The target, a DUF3168 domain-containing protein from Alphaproteobacteria: MTSASVALRAAVHAALRSDSGLAAVLGGSHVYDEPPRNVAFPYVTLGEARLSDLSGDGGTTQEHQLTLHAWSRQGGHREAHTIAGALLQALDDAPLPLGGHRLVNFRFSVADIRRERDGRTYHALVRFRAVTEPSA

The starting design, a 70-residue minibinder: DPNDRFYVVVFAPDGSVFIVPTPSDRPEDIERALEEYGLAEYENYVVARLKASAPPASIFEEVERVYEEN

In silico complex, binder last:
């Protein structure tokens, strides 16, 4: 059986790569777990996921924090904001199929959008919170 | 009302934007949220109140509106 965190990461990756709104903003299916060398901007990467146990409900309900990163070099914050919005549109409250696990909810948590120190790259950090339970 | 979600949307002088949760729109909760996320030095922010049913993507519509006005 695949772990809930592995299943969640795979489901998010698939959902983003198949989302037409996000593809329009990125100019293609530019969503990576590990970006290729010389990746073209803009693009999205799946970042760190953290898992914690929600005590007191039988020890089987888990909370996940999944961080997504958008990278932009369009010469301002607008593209990064647009990609962040597209990520929320694609994923907030999405009924992601997890296979072997039940997704209780999946909701936007926090965002941090800033220019990187190279002065050229704009970075949107977008974090979601998920709650999962075993299927049976 | 208790299911409403509150966020502080911070507009930094360099154009950066931070969106962080706060338990309420009360000043002490906002101040605590800003401190927790390392944003206490910023004074240019708004508080967004999202009803339980509202899509959080609407926060970025407000961000874009502010930038268009500045």

The site combines a target helix, running through H77, R78, H81, A84, G85, L88 and Q89, with a target strand from F108 to R114. The binder's second strand pairs with that strand, V17 and I19 making backbone hydrogen bonds to target I113 and A111. Its second helix lies against the target helix, where binder E64 and E68 form salt bridges with target R78.

All structures and binding outcomes here are computed, not measured. Each mutant is built on and compared with the incumbent, the best design so far, and every edit is in the binder.

After F18D and F60V together, the predicted affinity is far lower. On the second strand, binder F18 lies against target D112 and R114, whereas aspartate leaves R114 and puts a negative charge beside D112. On the second helix, valine at 60 keeps target H81 and G85 but cannot reach A84, L88 or I113. Repulsion and lost packing may both contribute.

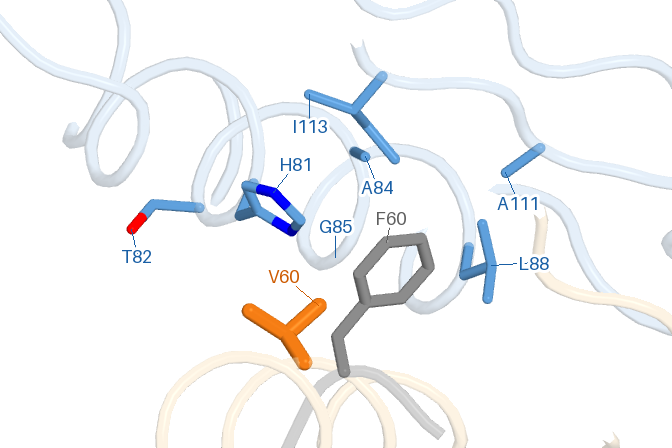
F60V, with the old side chain in gray, the new one in orange, and target residues including H81, A84, L88 and I113 in blue. Dashes in these pictures mark polar contacts in a single prediction; some don't hold up in repeat predictions, and the text doesn't count them.

Here is the call for F60W alone: predicted binding is about flat. Tryptophan keeps most of the phenylalanine's contacts, trades target L88 for A111, and hydrogen bonds to the backbone of target H81. The gains may simply offset the losses, and the start remains the incumbent.

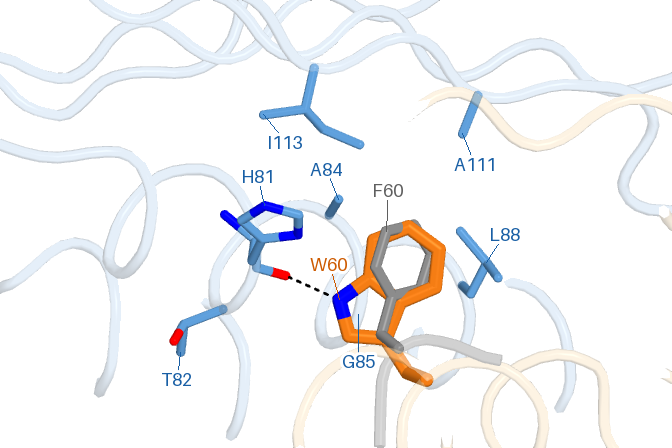
F60W among target H81, A84, G85, L88, A111 and I113.

When R5Q is introduced, the modelled complex is weaker. Binder R5, on the first strand, sits near the like charge of target R107, and glutamine only grazes that residue. Removing a repulsion would normally help, so the local contacts don't explain this. Binder E64 loses its hydrogen bond to target H81, but that also happens with F60W at no net cost.

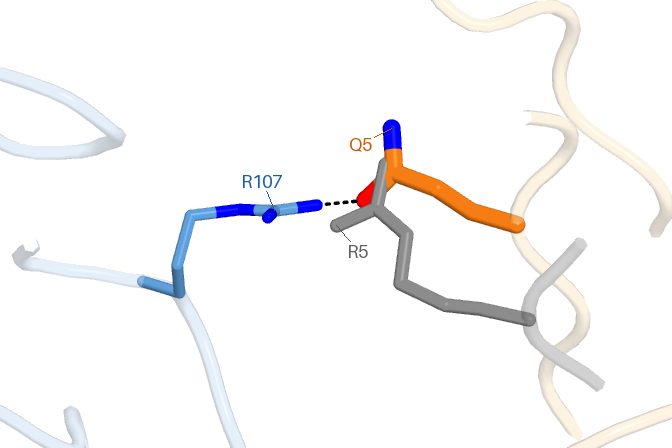
R5Q beside target R107.

Put simply, A48I is predicted to make this binder stick more tightly. Position 48, on the third strand, has no lasting target contact before or after. Elsewhere, binder Y37 gains hydrogen bonds to target S109, while contacts from binder G15, P56 and Y67 are lost. The larger hydrophobic side chain may adjust the binder's own packing and so act indirectly. A48I is carried forward.

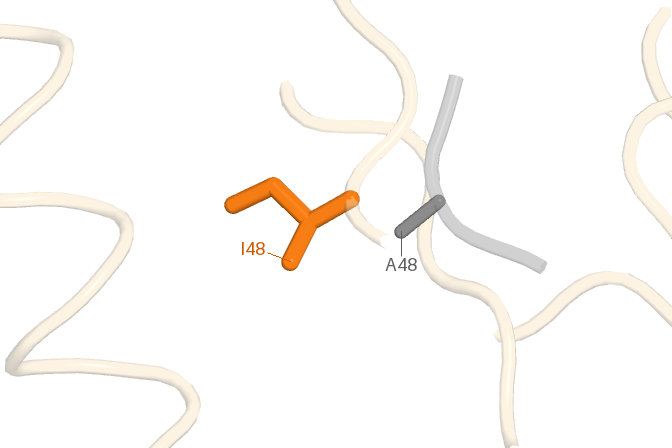
A48I, with no target residue near enough to be drawn.

After P56R, the computed affinity is lower. This second-helix proline rests on target L88. Arginine gives that up for target F108 and salt bridges to D92 and D93, but also approaches the positive target R107. Binder I19 loses target F108, and binder Y37 loses its hydrogen bonds to target S109. The new salt bridges apparently don't cover these costs.

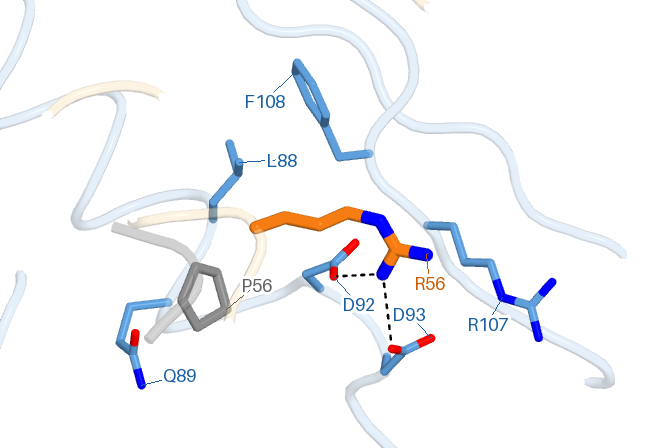
P56R near target L88, D92, D93, R107 and F108.

The call for A57H with Y67D is that predicted binding is sharply down. Both sit on the second helix. Histidine keeps the alanine's contact with target G85 and adds a hydrogen bond to Q89, while aspartate all but loses the tyrosine's packing against target H77. Binder P56 also comes off target L88. Either edit could be responsible.

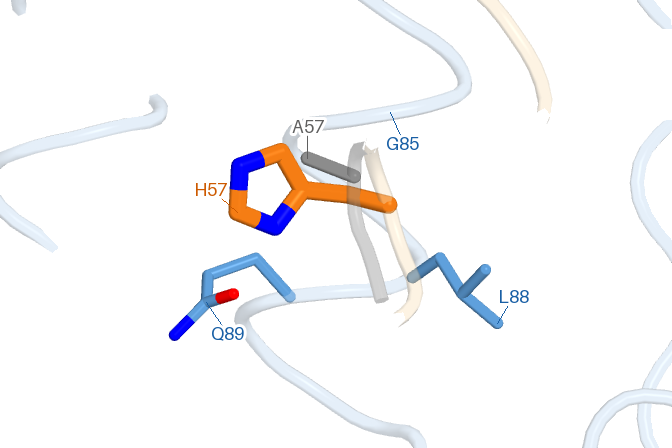
A57H facing target G85, L88 and Q89.

When I19M and F60M are introduced, the modelled complex is much weaker. Methionine at 19 keeps the backbone pairing with target A111 but loses F108, and methionine at 60 holds the target helix but loses A111 and I113 on the strand. Flexible chains may fill this hydrophobic space less well than the branched and aromatic originals, though the edits can't be separated.

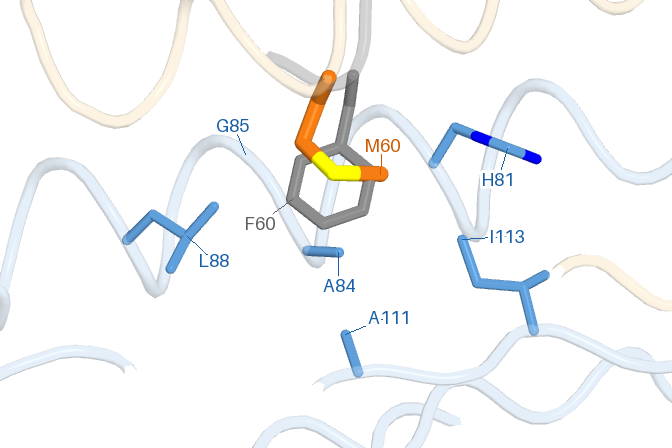
F60M among target H81, A84, G85, L88, A111 and I113.

In short, A57T is expected to make the binder stick less tightly. Contact shifts from target G85 to L88 and Q89, and binder Y37 loses its hydrogen bonds to target S109. A beta-branched residue is a poor helix former, and it may sit awkwardly where the helices meet.

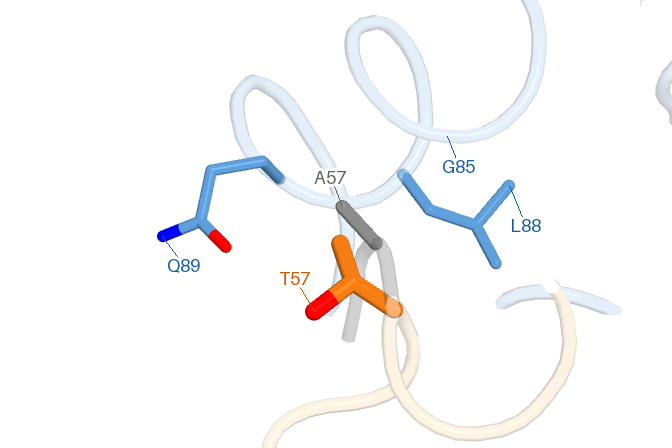
A57T facing target G85, L88 and Q89.

After A57G, the predicted affinity is higher. Where alanine presses against target G85, glycine only brushes G85, L88 and Q89, and farther along the helix binder V63 gains contact with target H81. Removing the methyl group may let the helices settle together better. A57G joins A48I in the incumbent.

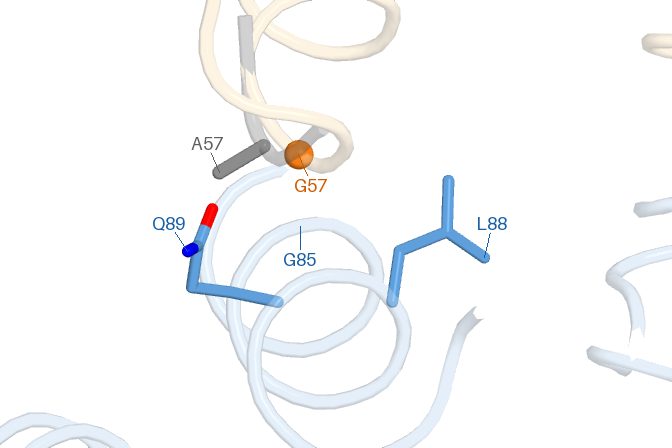
A57G facing target G85, L88 and Q89.

For E64D, the call is that predicted binding is roughly flat. The second-helix glutamate hydrogen bonds to target H77 and lies against R78 and H81, while the shorter aspartate both packs and hydrogen bonds with H81. This polar patch seems to accommodate either acid. The incumbent keeps E64.

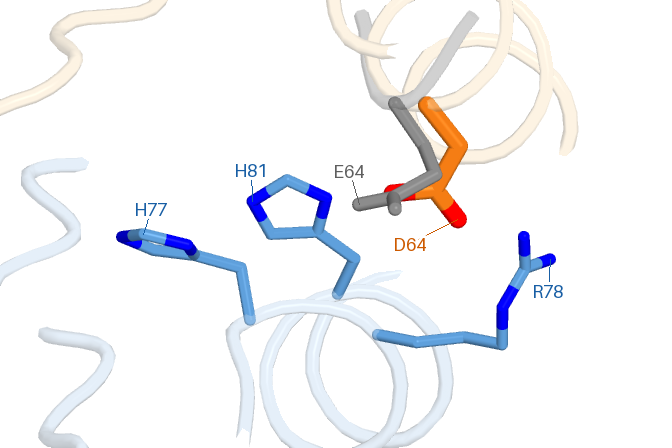
E64D near target H77, R78 and H81.

When Y37K and G57N are introduced, the modelled complex is about as tight as before. On the first helix, lysine still lies against target S109 and V110 but lacks the tyrosine's hydrogen bond to the S109 backbone, and binder E36 loses a salt bridge to target R129. Asparagine at 57 contacts target G85 and Q89, with a backbone hydrogen bond to Q89. The effects may cancel, but this cautions against assuming that only glycine fits at 57. Neither edit is kept.

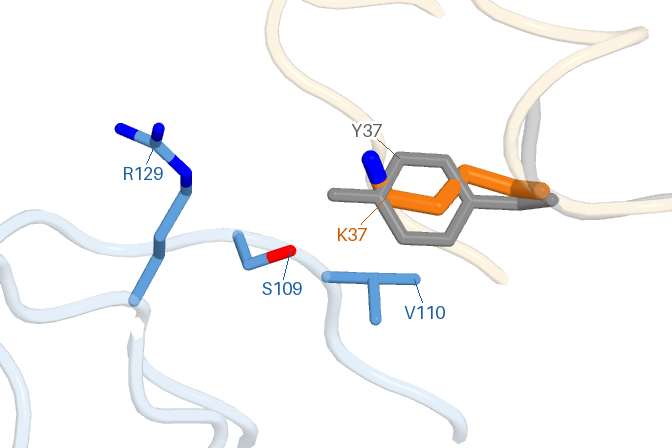
Y37K near target S109, V110 and R129.

Put simply, Y7I with F18P is predicted to make the binder stick far less tightly. Isoleucine on the first strand loses the tyrosine's contact with target F108, as does binder I19. Proline at 18 hardly reaches target D112, where the phenylalanine rests, and its constrained backbone generally suits a paired strand poorly. Both edits are plausible culprits.

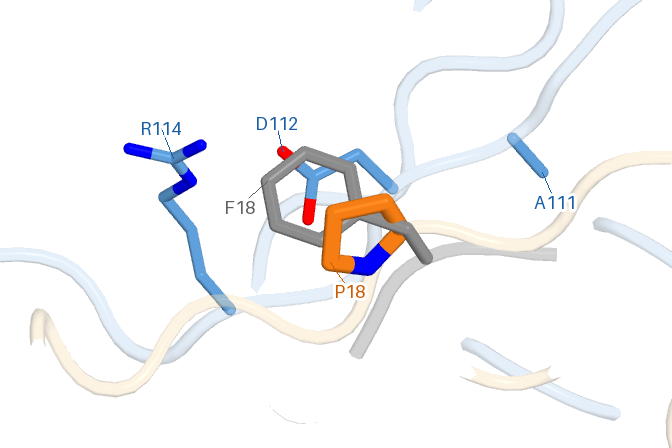
F18P near target A111, D112 and R114.

After Y7V alone, the computed affinity is far lower. Valine has no stable contact with the target, and although binder I59 picks up target F108, that evidently doesn't replace the tyrosine. This mutant isolates position 7 and suggests that a long aromatic side chain is valuable for reaching target F108.

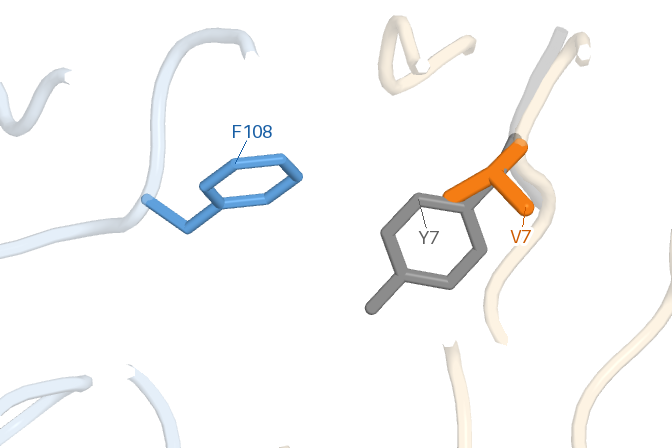
Y7V beside target F108.

Here is the call for I19V with Y37Q: predicted binding is up. Valine retains target F108 and the backbone bond to A111, although it no longer packs against A111. Glutamine stays on target V110 and lets go of S109. Binder G57 gains a backbone hydrogen bond to target Q89, so the binder may seat a little differently, but neither edit can take the credit alone. Both enter the incumbent.

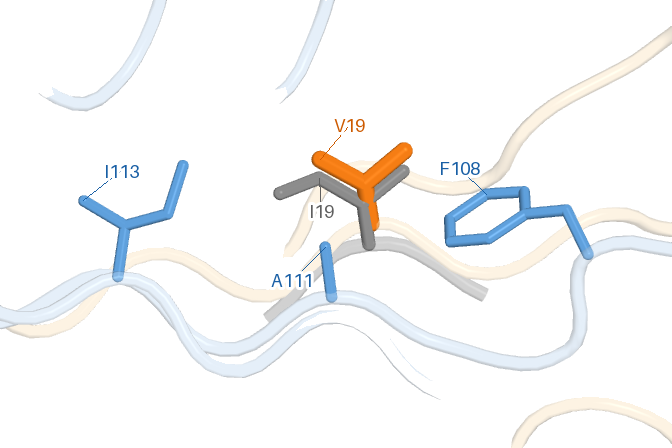
I19V near target F108, A111 and I113.

When F60I is introduced, the modelled complex is much weaker. Isoleucine still meets target H81, A84 and G85 but loses L88, A111 and I113. Hydrophobicity alone therefore seems insufficient. The ring probably matters because it spans from the target helix to the strand, which valine and methionine also fail to do.

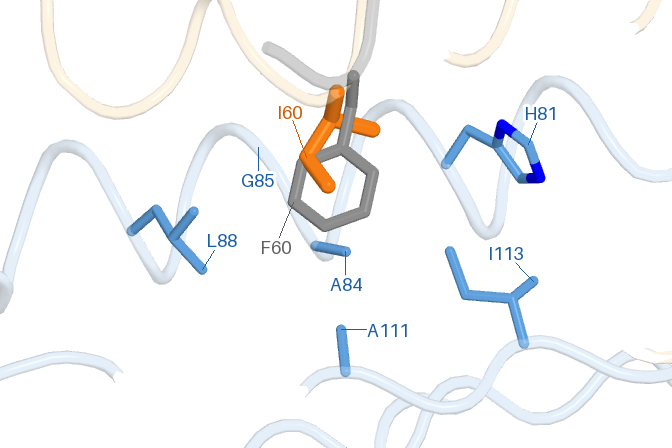
F60I among target H81, A84, G85, L88, A111 and I113.

In plain terms, E41D is expected to leave the binder sticking much as before. Neither acid makes lasting contact with the target from this loop, and the charge is unchanged, which probably explains the indifference. The incumbent keeps E41.

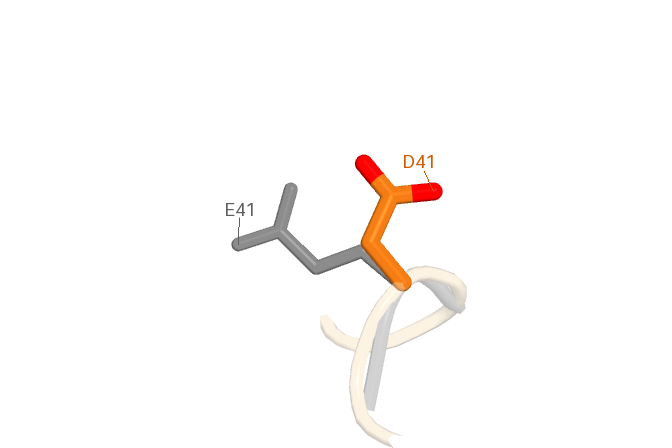
E41D, with no target residue near enough to be drawn.

After F18R and F60W together, the predicted affinity is far lower. Arginine at 18 gains a salt bridge to target D112 but sits close to the like charge of target R114. Tryptophan loses target L88, and this time it gains nothing in return, since the incumbent's phenylalanine already reaches A111 and no hydrogen bond to H81 appears. Either edit may contribute, despite a new salt bridge from binder D14 to target R114.

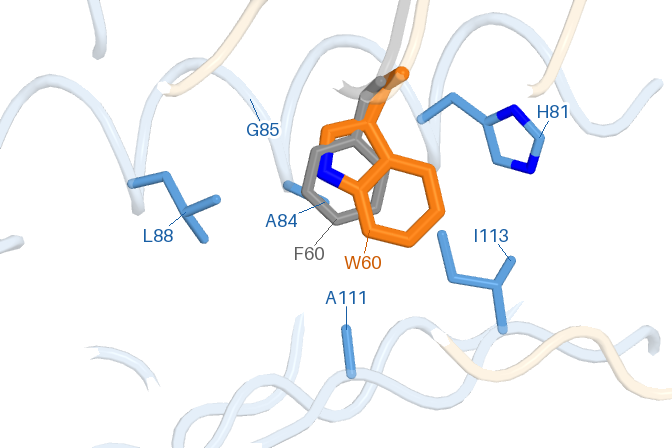
F60W in the mutant carrying F18R, with target H81, L88, A111 and I113.

The call for Q37T with F60W is that predicted binding is steeply down. Threonine scarcely reaches target V110, where glutamine packs, and tryptophan again misses target L88. Binder G57 also loses its hydrogen bond to target Q89. Tryptophan may suit this incumbent less well than it suits the start, but it isn't tested alone in this background.

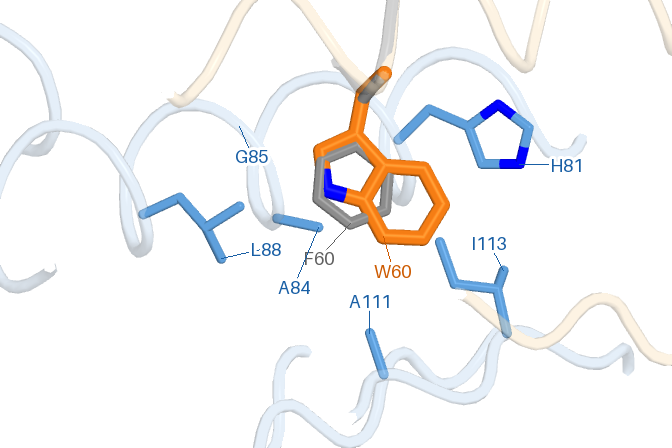
F60W in the mutant carrying Q37T, with target H81, L88, A111 and I113.

When Q37F is introduced, the modelled complex is essentially no different in strength. Phenylalanine lies against target V110 just as glutamine does, suggesting that reach matters more here than polarity. The incumbent keeps Q37.

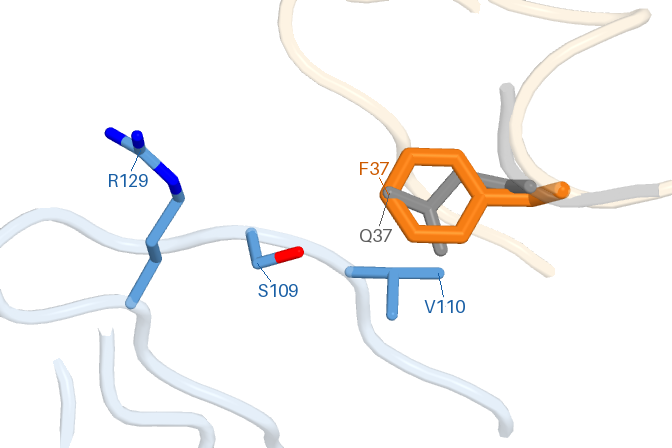
Q37F near target S109, V110 and R129.

The best design overall carries I19V, Y37Q, A48I and A57G. It has a confidently modelled interface and is predicted to bind far better than the start.

Its sequence: DPNDRFYVVVFAPDGSVFVVPTPSDRPEDIERALEEQGLAEYENYVVIRLKASAPPGSIFEEVERVYEEN

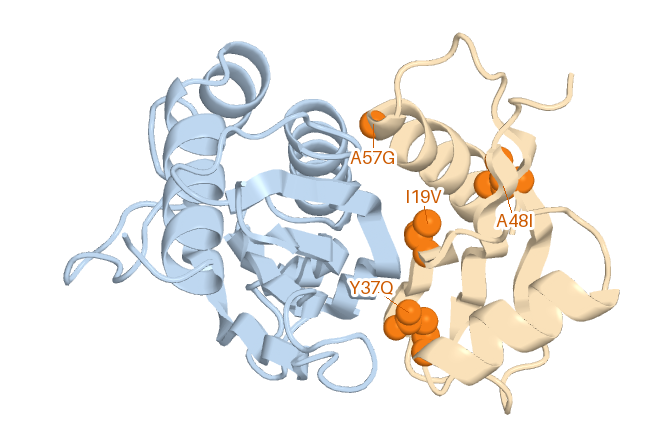
The whole final complex, with the target in pale blue, the binder in pale orange, and the edits I19V, Y37Q, A48I and A57G marked by orange spheres where there is a side chain.

The predictions favor a binder that pairs with the target strand, through the backbone at binder positions 17 and 19, and covers the neighboring hydrophobic surface with aromatic rings. The clearest cases are phenylalanine at binder 60, bridging target H81 and L88 to A111 and I113, and tyrosine at binder 7, reaching target F108. Phenylalanine also looks preferable at binder 18, where either charge finds a like charge in target D112 or R114, though that evidence comes only from paired edits.

Around this core, the favored binder has valine at 19, isoleucine at 48 away from the interface, proline at 56 against target L88, and glycine at 57. Binder 37 accepts varied side chains long enough to reach target V110. Either acid serves at binder 64, while binder E68 pairs with target R78 but is never varied. The predictions argue against aliphatic replacements at binder 7 or 60, threonine at 57, arginine at 56 and glutamine at 5, and they suggest caution with tryptophan at 60, aspartate at 67 and proline in the pairing strand. In these models, a new salt bridge does not make up for lost hydrophobic packing.